Changing a minibinder for an aldehyde dehydrogenase/enoyl-CoA hydratase

The target is a bifunctional aldehyde dehydrogenase/enoyl-CoA hydratase from Alphaproteobacteria, possibly just one domain of it.

Target sequence: MKDVLRTTGFYFDEVEIGARFETRSRTVTEADLVGFCNLMWMTESLFTDTEHARDGAAAHGRVVPGVMVYAMAEGLLTHTMEGTGLAFLHADFSVKGPTFVGDTIHVEVEIIEARLTSRPGRGLVRSRNRVLKADGSECIVYEPLRMLRQLNATQ

Starting binder, 66 residues: SIVTPDGEEVDMDELLPEPKNDEEKNVKEALAKFIEAGVLKPEEAKEIFEKAVASGNPNLYLLFYF

The predicted pose of the binder on its target:
């Protein structure tokens, strides 16, 4: 059974404080921005008008909503919780700088808390998630608290 | 000091009040990045900072503003 490759995410038993991993990268496209803003009714000039901040912003393109950056970051992390993520409980957020259409982002994750609760079969995990551009600059940093299934409860 | 895309030098310590906590410090630092990138003018950043502080949750205010 050791040779069967697992397609689930991380179980609580598999994470340790200080462990690090990162996602693949993905480029934010104009279609992504337009689709998100139209779906979410976020139609302010800041997101919809290429001339909004005329003092050089044209070189960077339109800014992406902070909540969109967060949503895309969570999308990049979906595989890490497949079949093992039980709940998203809380997160602290810090916006670090602008994200623009055309930016390529990925998420670097560090486990900063891992503990059991009184409920069997699961544990709480807090991570520090850094959403980074290709040049290493930070878009947002957030610290989600999640509940992950224990492996022992699956066996 | 930071420099806008049109060459204006901006002293964030003169523009914005001293942060009272880590959240306000983060918002001030983030707003500097938005000014440098040309997304905001300094006077717009000042207004946003004041509203973020007044909201009681500066980090969330900024997340939803941008």
């Amino acid at each position: 059974m050791k040779d069967v490759l697992r397609t689930t995410g991380f179980y609580f038993d598999e994470v340790e404080i200080g462990a690090r991993f990162e996602t693949r990268s993905r480029t934010v496209t104009e279609a992504d921005l337009v689709g998100f803003c139209n779906l979410m009714w976020m139609t302010e000039s800041l997101f919809t008008d290429t001339e909004h901040a005329r003092d050089g912003a044209a070189a960077h393109g339109r800014v992406v909503p902070g909540v969109m950056v967060y949503a895309m970051a969570e999308g990049l992390l979906t595989h890490t919780m497949e079949g093992t993520g039980l709940a998203f409980l809380h997160a602290d957020f810090s916006v670090k700088g602008p994200t623009f259409v055309g930016d390529t982002i990925h998420v670097e994750v560090e486990i900063i808390e891992a503990r059991l609760t009184s409920r069997p079969g699961r544990g709480l995990v807090r991570s520090r998630n850094r959403v980074l551009k290709a040049d290493g600059s930070e878009c947002i940093v957030y610290e989600p608290l999640r509940m992950l299934r224990q492996l022992n409860a699956t066996q | 000091s930071i420099v806008t895309p049109d060459g204006e030098e901006v002293d964030m310590d003169e523009l914005l009040p001293e942060p009272k906590n880590d959240e306000e410090k983060n918002v001030k630092e983030a707003l500097a990045k938005f000014i440098e990138a040309g997304v905001l003018k300094p006077e717009e950043a000042k207004e946003i900072f004041e509203k973020a502080v007044a909201s009681g949750n500066p980090n969330l205010y900024l997340l939803f503003y941008f």

Every structure and binding outcome here comes from computation, not experimental measurement.

Do F34Y, A37D and L63Q together strengthen predicted binding? On the binder's first helix, F34 rests against target V95, G97 and P98, and A37 against F100. On its third, L63 meets target G66, V67, F93 and V95. No, predicted binding weakens sharply, and no reliable complex emerges. All three changes bring polar groups to largely nonpolar contacts, a plausible cost, though their shares can't be separated.

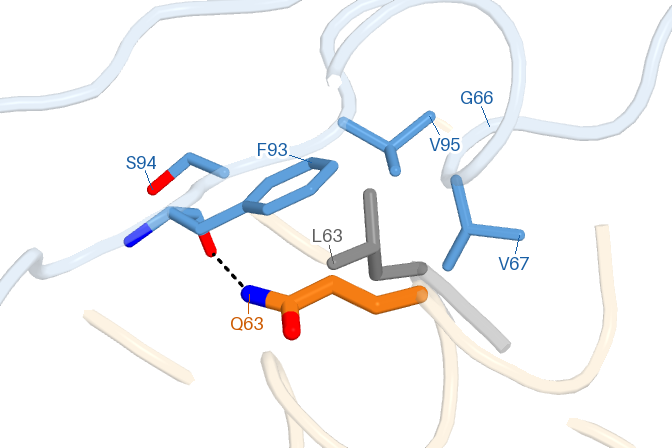
L63Q beside target G66, V67, F93 and V95, with the old side chain gray, the new one orange and target residues blue. These views use one predicted model apiece and draw its polar contacts as dashes; the text counts only contacts that most of the models share.

With A30E, is modelled binding tightened or loosened? The binder's A30, in the first helix, lies against target K96. Greatly loosened, by the look of the prediction, which finds no dependable placement for the binder. Glutamate near lysine sounds attractive, but this spot may be too cramped or sheltered for a longer, charged side chain.

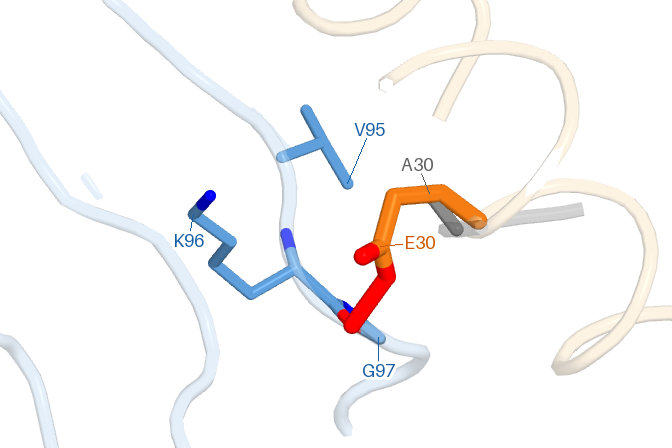
A30E with target V95, K96 and G97.

Would P5S make the starting binder worse or better? Its loop residue P5 leans on target D55 and G56. Neither, according to the prediction. Serine only grazes those residues, so the proline's packing seems to contribute little here.

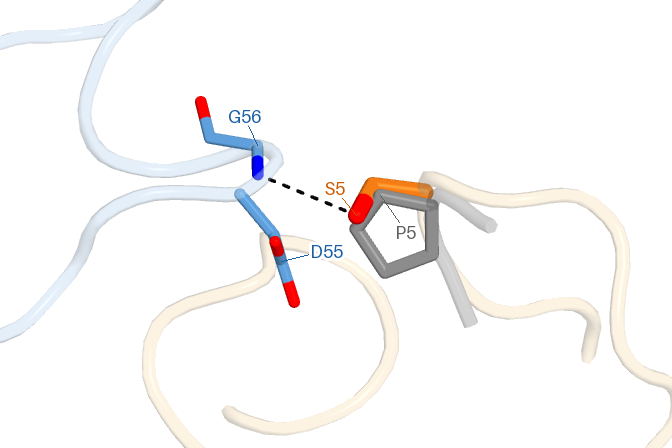
P5S next to target D55 and G56.

Do V39A, L62V and L63E hurt binding? Binder V39, in a loop, touches target F100, while L62 and L63 share target V95. Yes, predicted binding suffers. A39 and V62 keep their partners, but E63 retains only target F93, and binder F64 loses target V67. Smaller side chains and a charge on a greasy surface could all contribute.

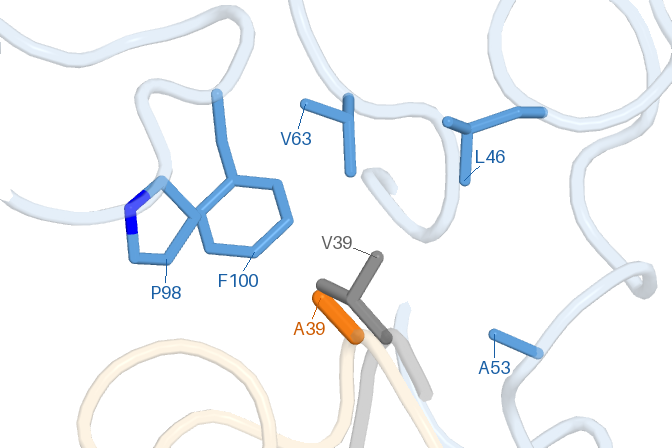
V39A among target L46, V63, P98 and F100.

Does L63Y alone leave binding unchanged? The binder's leucine sits where the target's G66 and V67 helix meets its F93 and V95 strand. No, computed binding goes down. Tyrosine keeps those partners and adds target Y70, so the contacts don't explain the drop. Perhaps leucine's size and shape simply fit better.

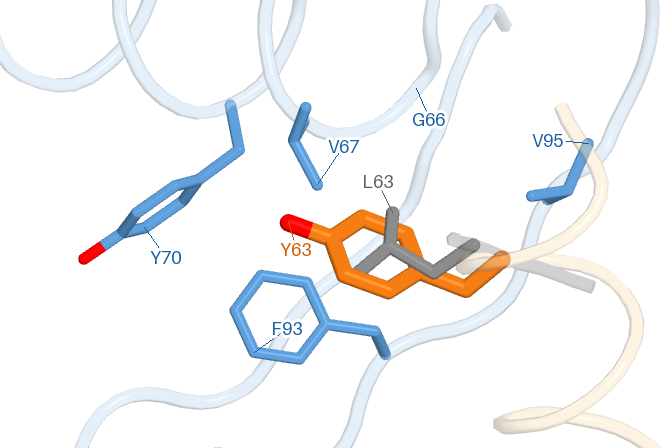
L63Y with target G66, V67, Y70, F93 and V95.

Are N26F, A37L and K41Y predicted to bring stronger binding? Binder N26, in the first helix, hydrogen-bonds to target K96 and the backbone of V95. A37 touches target F100, and loop residue K41 forms a salt bridge with target D55. No, modelled binding weakens. L37 adds target P98 and Y41 lies against R54, but F26 hardly reaches the target. The new packing probably fails to repay the lost hydrogen bonds and salt bridge.

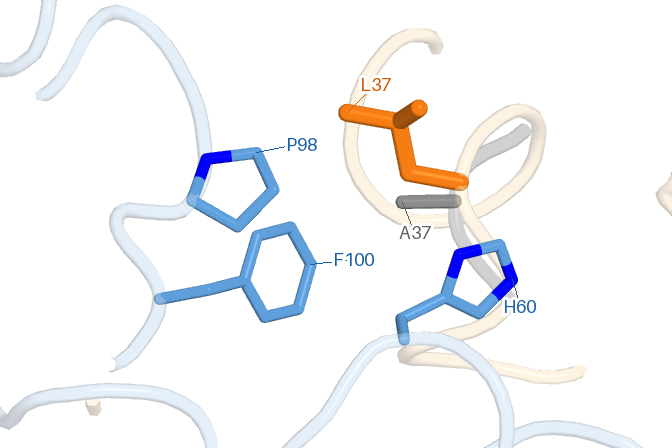
A37L near target H60, P98 and F100.

Does F34L tighten or loosen the binder's computed hold? Its phenylalanine spans target V95, G97 and P98. Seemingly neither, in the prediction. Leucine keeps only P98, while binder A30 shifts onto target V95 and L63 gains backbone hydrogen bonds. Such adjustments may compensate, and an aromatic ring appears optional here.

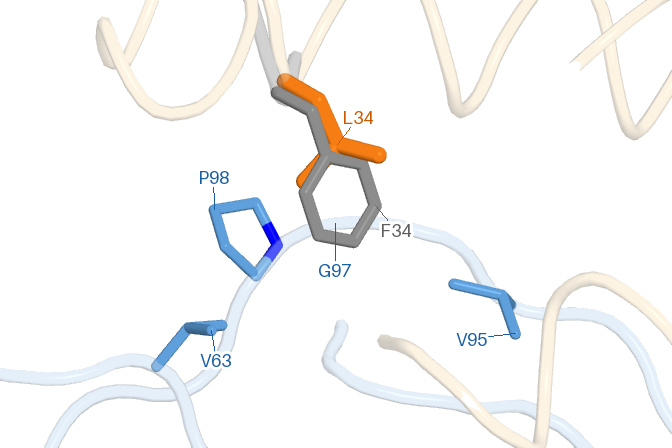
F34L alongside target V63, V95, G97 and P98.

Would F66L make the binder worse or better? F66, its last residue, packs against target L46 and shares a backbone hydrogen bond with target G66. Better, the prediction says. Leucine gives up L46 but keeps that bond, and binder L63 gains a backbone hydrogen bond to target V67. The smaller side chain may let the binder's end settle closer to the target helix. F66L is carried forward in the best design so far.

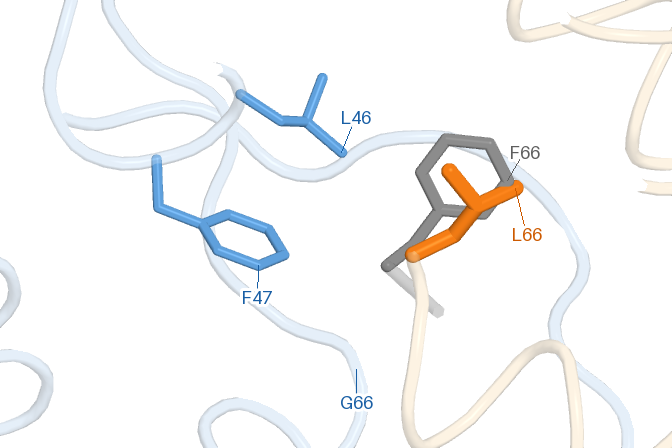
F66L beside target L46, F47 and G66.

Do V39R, L40K and L66F hurt this new design? Binder V39 now nestles against target V63, P98 and F100, neighboring L40 brushes target L46, and L66 bonds to target G66 through its backbone. Yes, predicted binding falls steeply, with no credible bound arrangement. Positive charges beside a hydrophobic patch are a likely problem, but the design also undoes F66L.

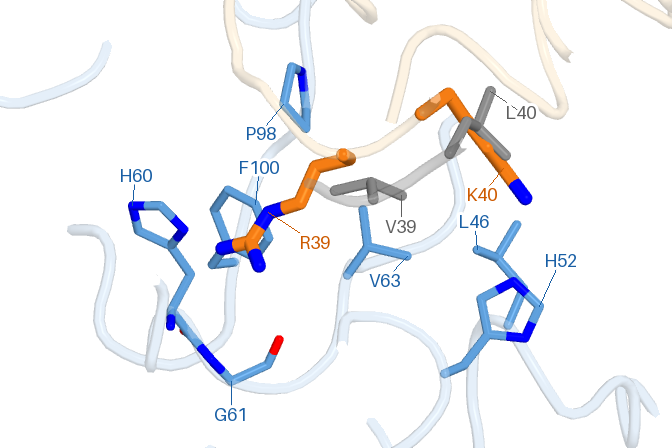
V39R and L40K, laid onto the earlier design's pose, near target L46, V63, P98 and F100.

Does A32G leave binding unchanged? The binder's A32 is in the first helix and has no lasting target contact. Yes, predicted binding is about level with the best design so far. Glycine makes no steady contact either, and its tendency to destabilize helices doesn't show in this result.

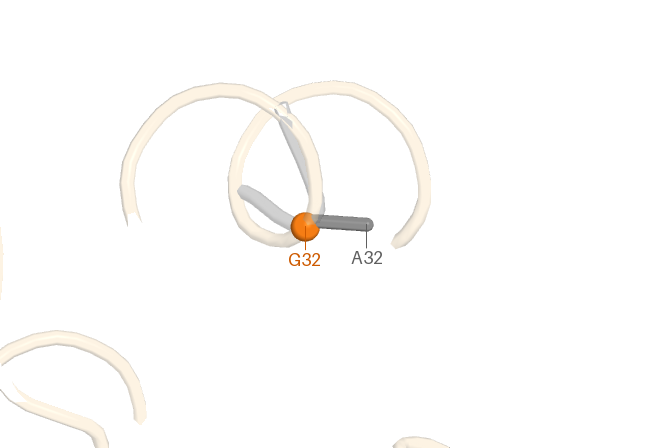
A32G, with no target residue close enough to draw.

Is F64M expected to strengthen binding? Binder F64, in the third helix, rests on target V67. No, computed binding roughly matches the best design so far. Methionine keeps the contact, suggesting that a flexible hydrophobic chain serves as well as the ring.

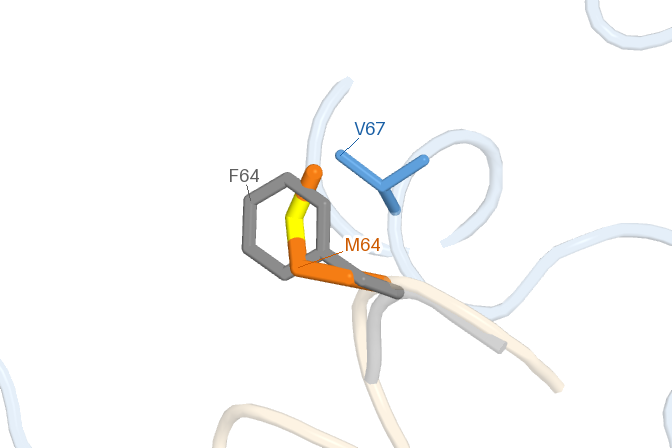
F64M against target V67.

With A37Q, is predicted binding tighter or looser? Binder A37 touches target F100 and now also makes a backbone hydrogen bond to target H60. Apparently neither, as modelled. Glutamine packs against P98 and F100 without the H60 bond, so there seems to be room for a longer, neutral side chain but little to gain.

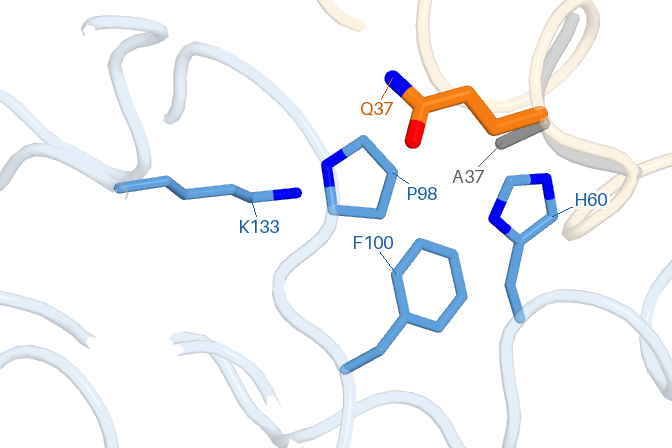
A37Q near target H60, P98 and F100.

Would F34Q, L40V and L63Y make the binder worse or better? Binder F34 and L63 both cover target V95 and its surroundings, while L40 skims target L46. Much worse, by prediction, with no trustworthy docked structure. L63Y was already unfavorable alone, and making position 34 polar may compound the damage.

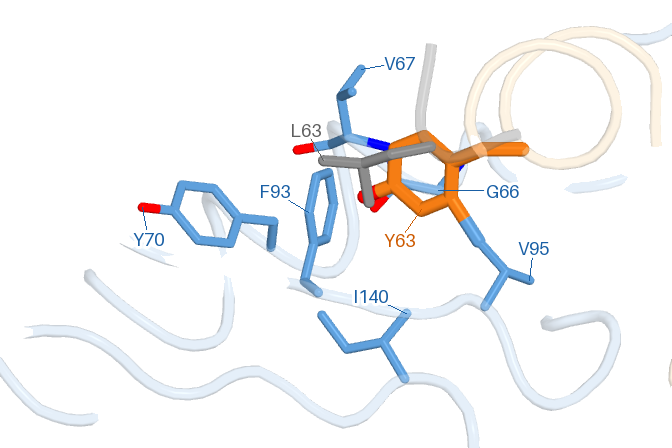
L63Y amid target G66, V67, Y70, F93 and V95.

Do A30M, E44R and L63F hurt binding? Binder A30 touches target K96, E44 in the second helix grazes target H52, and L63 occupies its site by target V67 and F93. Yes, predicted binding drops heavily. M30 adds target V95, F63 adds Y70, and R44 has no steady partner. Meanwhile, binder N59 and L62 lose their packing on target F93 and V95, so the extra bulk may be prying the third helix off that strand.

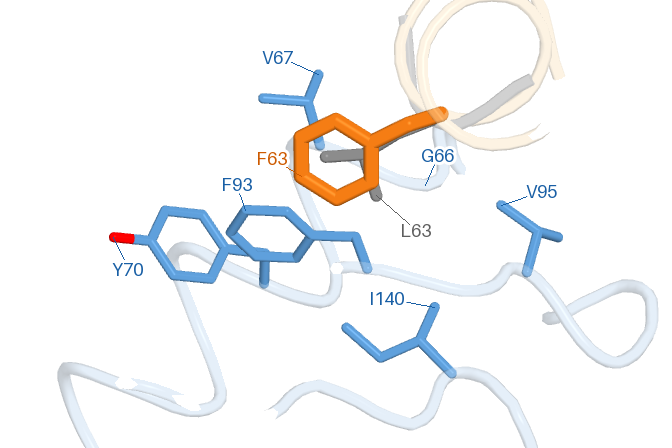
L63F with target G66, V67, Y70, F93 and V95.

Does E44R by itself leave binding unchanged? The binder's glutamate only just reaches target H52. Yes, the prediction is essentially the same. Arginine finds no lasting contact, so charge seems unimportant here. That points to A30M, L63F or both as the likelier cause of the previous drop.

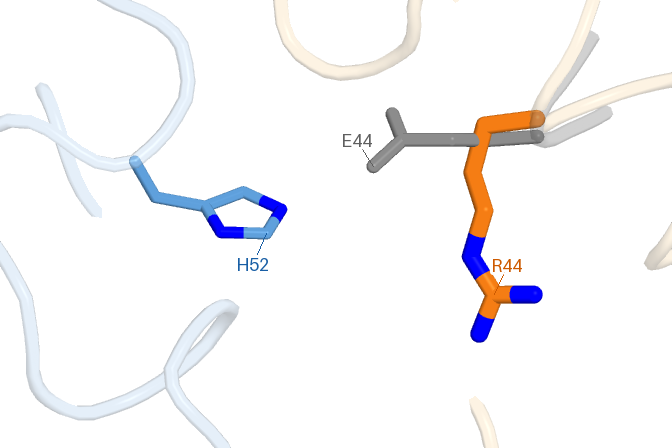
E44R near target H52.

Are D6S, E44Q and E50D predicted to bring stronger binding? Binder D6 sits in a loop at the fringe of target D55 and G56, E44 grazes target H52, and E50, also in the second helix, has no steady partner. Yes, predicted binding strengthens. S6 hydrogen-bonds to target D55, as now do binder T4 and the backbone of G38, while Q44 and D50 remain peripheral. Removing a negative charge near D55 plausibly lets the loops close in, though D6S is not tested alone. All three changes join F66L in the best design so far.

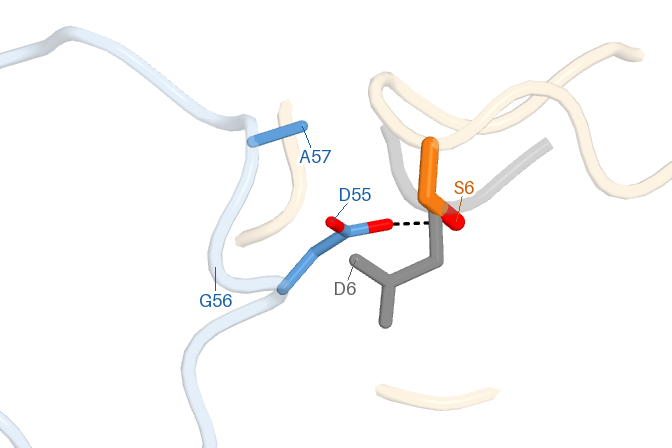
D6S beside target D55, G56 and A57.

With S6T, G38S and F64Y, is computed binding tightened or loosened? Binder loop residues S6 and G38 both hydrogen-bond to target D55, and F64 rests on target V67. Loosened, judging by the model. T6 moves against target A57, the bonds to D55 from positions 4, 6 and 38 disappear, and Y64 scarcely touches V67. The D55 arrangement may have little room for added atoms, although the tyrosine could share the blame.

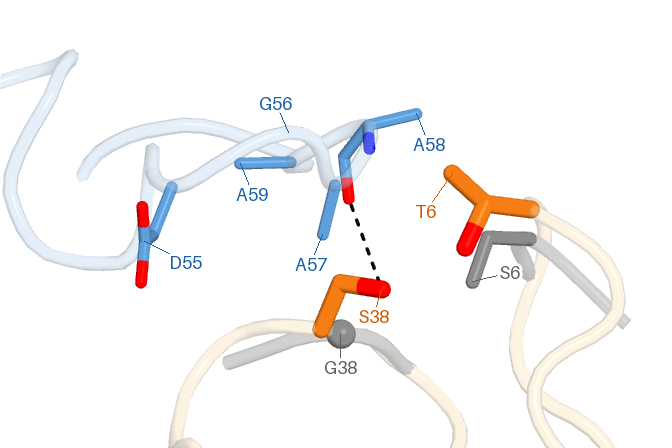
G38S and S6T along the target loop from D55 to A59.

Would L66F make the binder worse or better? Its terminal leucine holds a backbone hydrogen bond with target G66. Far worse, in the prediction. Phenylalanine keeps that bond and regains target L46, but binder L63 loses its backbone bond to target V67, and T4 its bond to D55. This mirrors F66L and supports the idea that the ring interferes with how the binder seats.

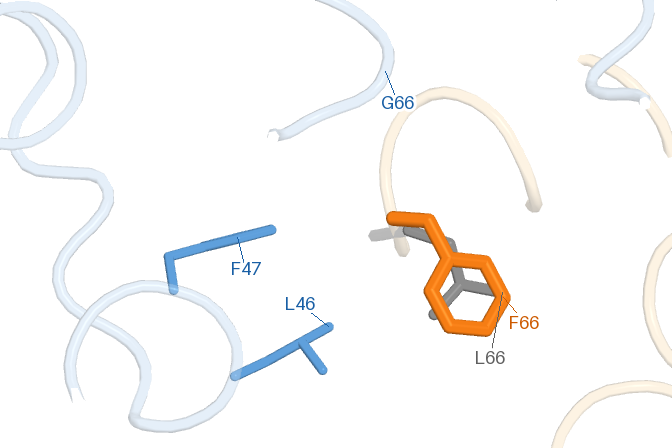
L66F next to target L46, F47 and G66.

Do P5V, V39F and L66I hurt binding? Binder P5 now lies against target D55, A57 and A58, V39 against target V63, P98 and F100, and L66 bonds to target G66. Yes, computed binding is much weaker. V5 keeps only A58, F39 trades P98 for L46, and I66 touches L46 but loses the G66 bond. Binder S6 also loses its backbone bond to D55. The new packing seems a poor exchange, though no single change can be blamed.

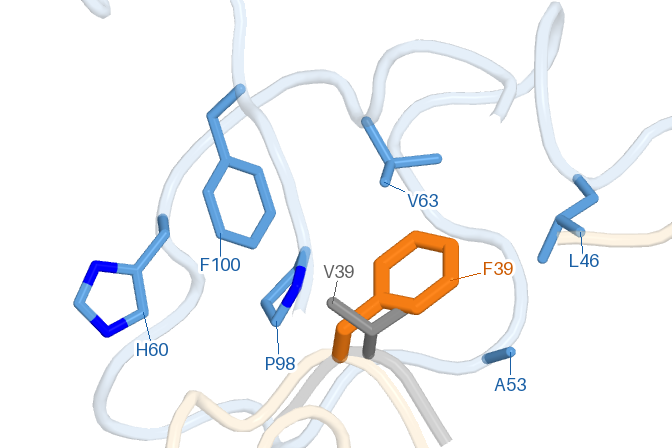
V39F among target L46, V63, P98 and F100.

The best design overall carries D6S, E44Q, E50D and F66L. It is predicted to bind far better than the starting binder, with a confidently modelled interface.

Final sequence: SIVTPSGEEVDMDELLPEPKNDEEKNVKEALAKFIEAGVLKPEQAKEIFDKAVASGNPNLYLLFYL

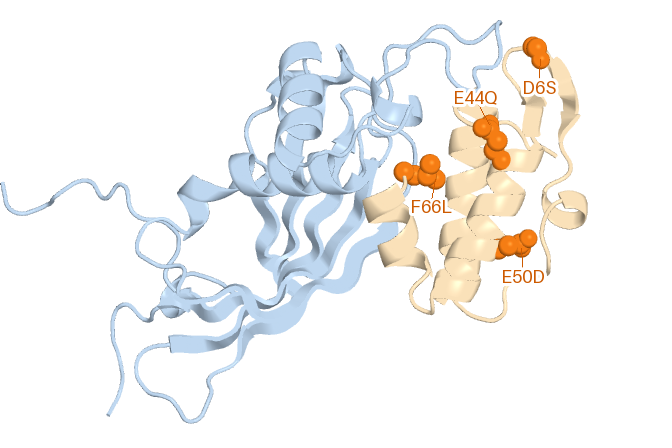
The whole final complex, with the target pale blue, the binder pale orange and side chains that differ from the start as orange spheres.

So what does this target want? The predictions favor well-fitted hydrophobic side chains over its V67, F93, V95, P98 and F100. On the binder, that means leucine at 63 and 62, valine at 39, phenylalanine or leucine at 34, phenylalanine or methionine at 64, and alanine at 30. At 66 they prefer leucine to phenylalanine, apparently because backbone bonding to the target's G66 and V67 matters more than reaching L46.

Around that core, the favored design uses polar contacts: N26 and N59 bond to the target's F93 to K96 stretch, and T4, S6 and G38 gather around target D55. Binder positions 32 and 44 look forgiving, and 37 accepts glutamine. The predictions argue against glutamate at 30, aromatic bulk at 63 and phenylalanine at 66. More tentatively, since those changes came in groups, they discourage charged or polar groups in the hydrophobic core and an acidic residue facing target D55.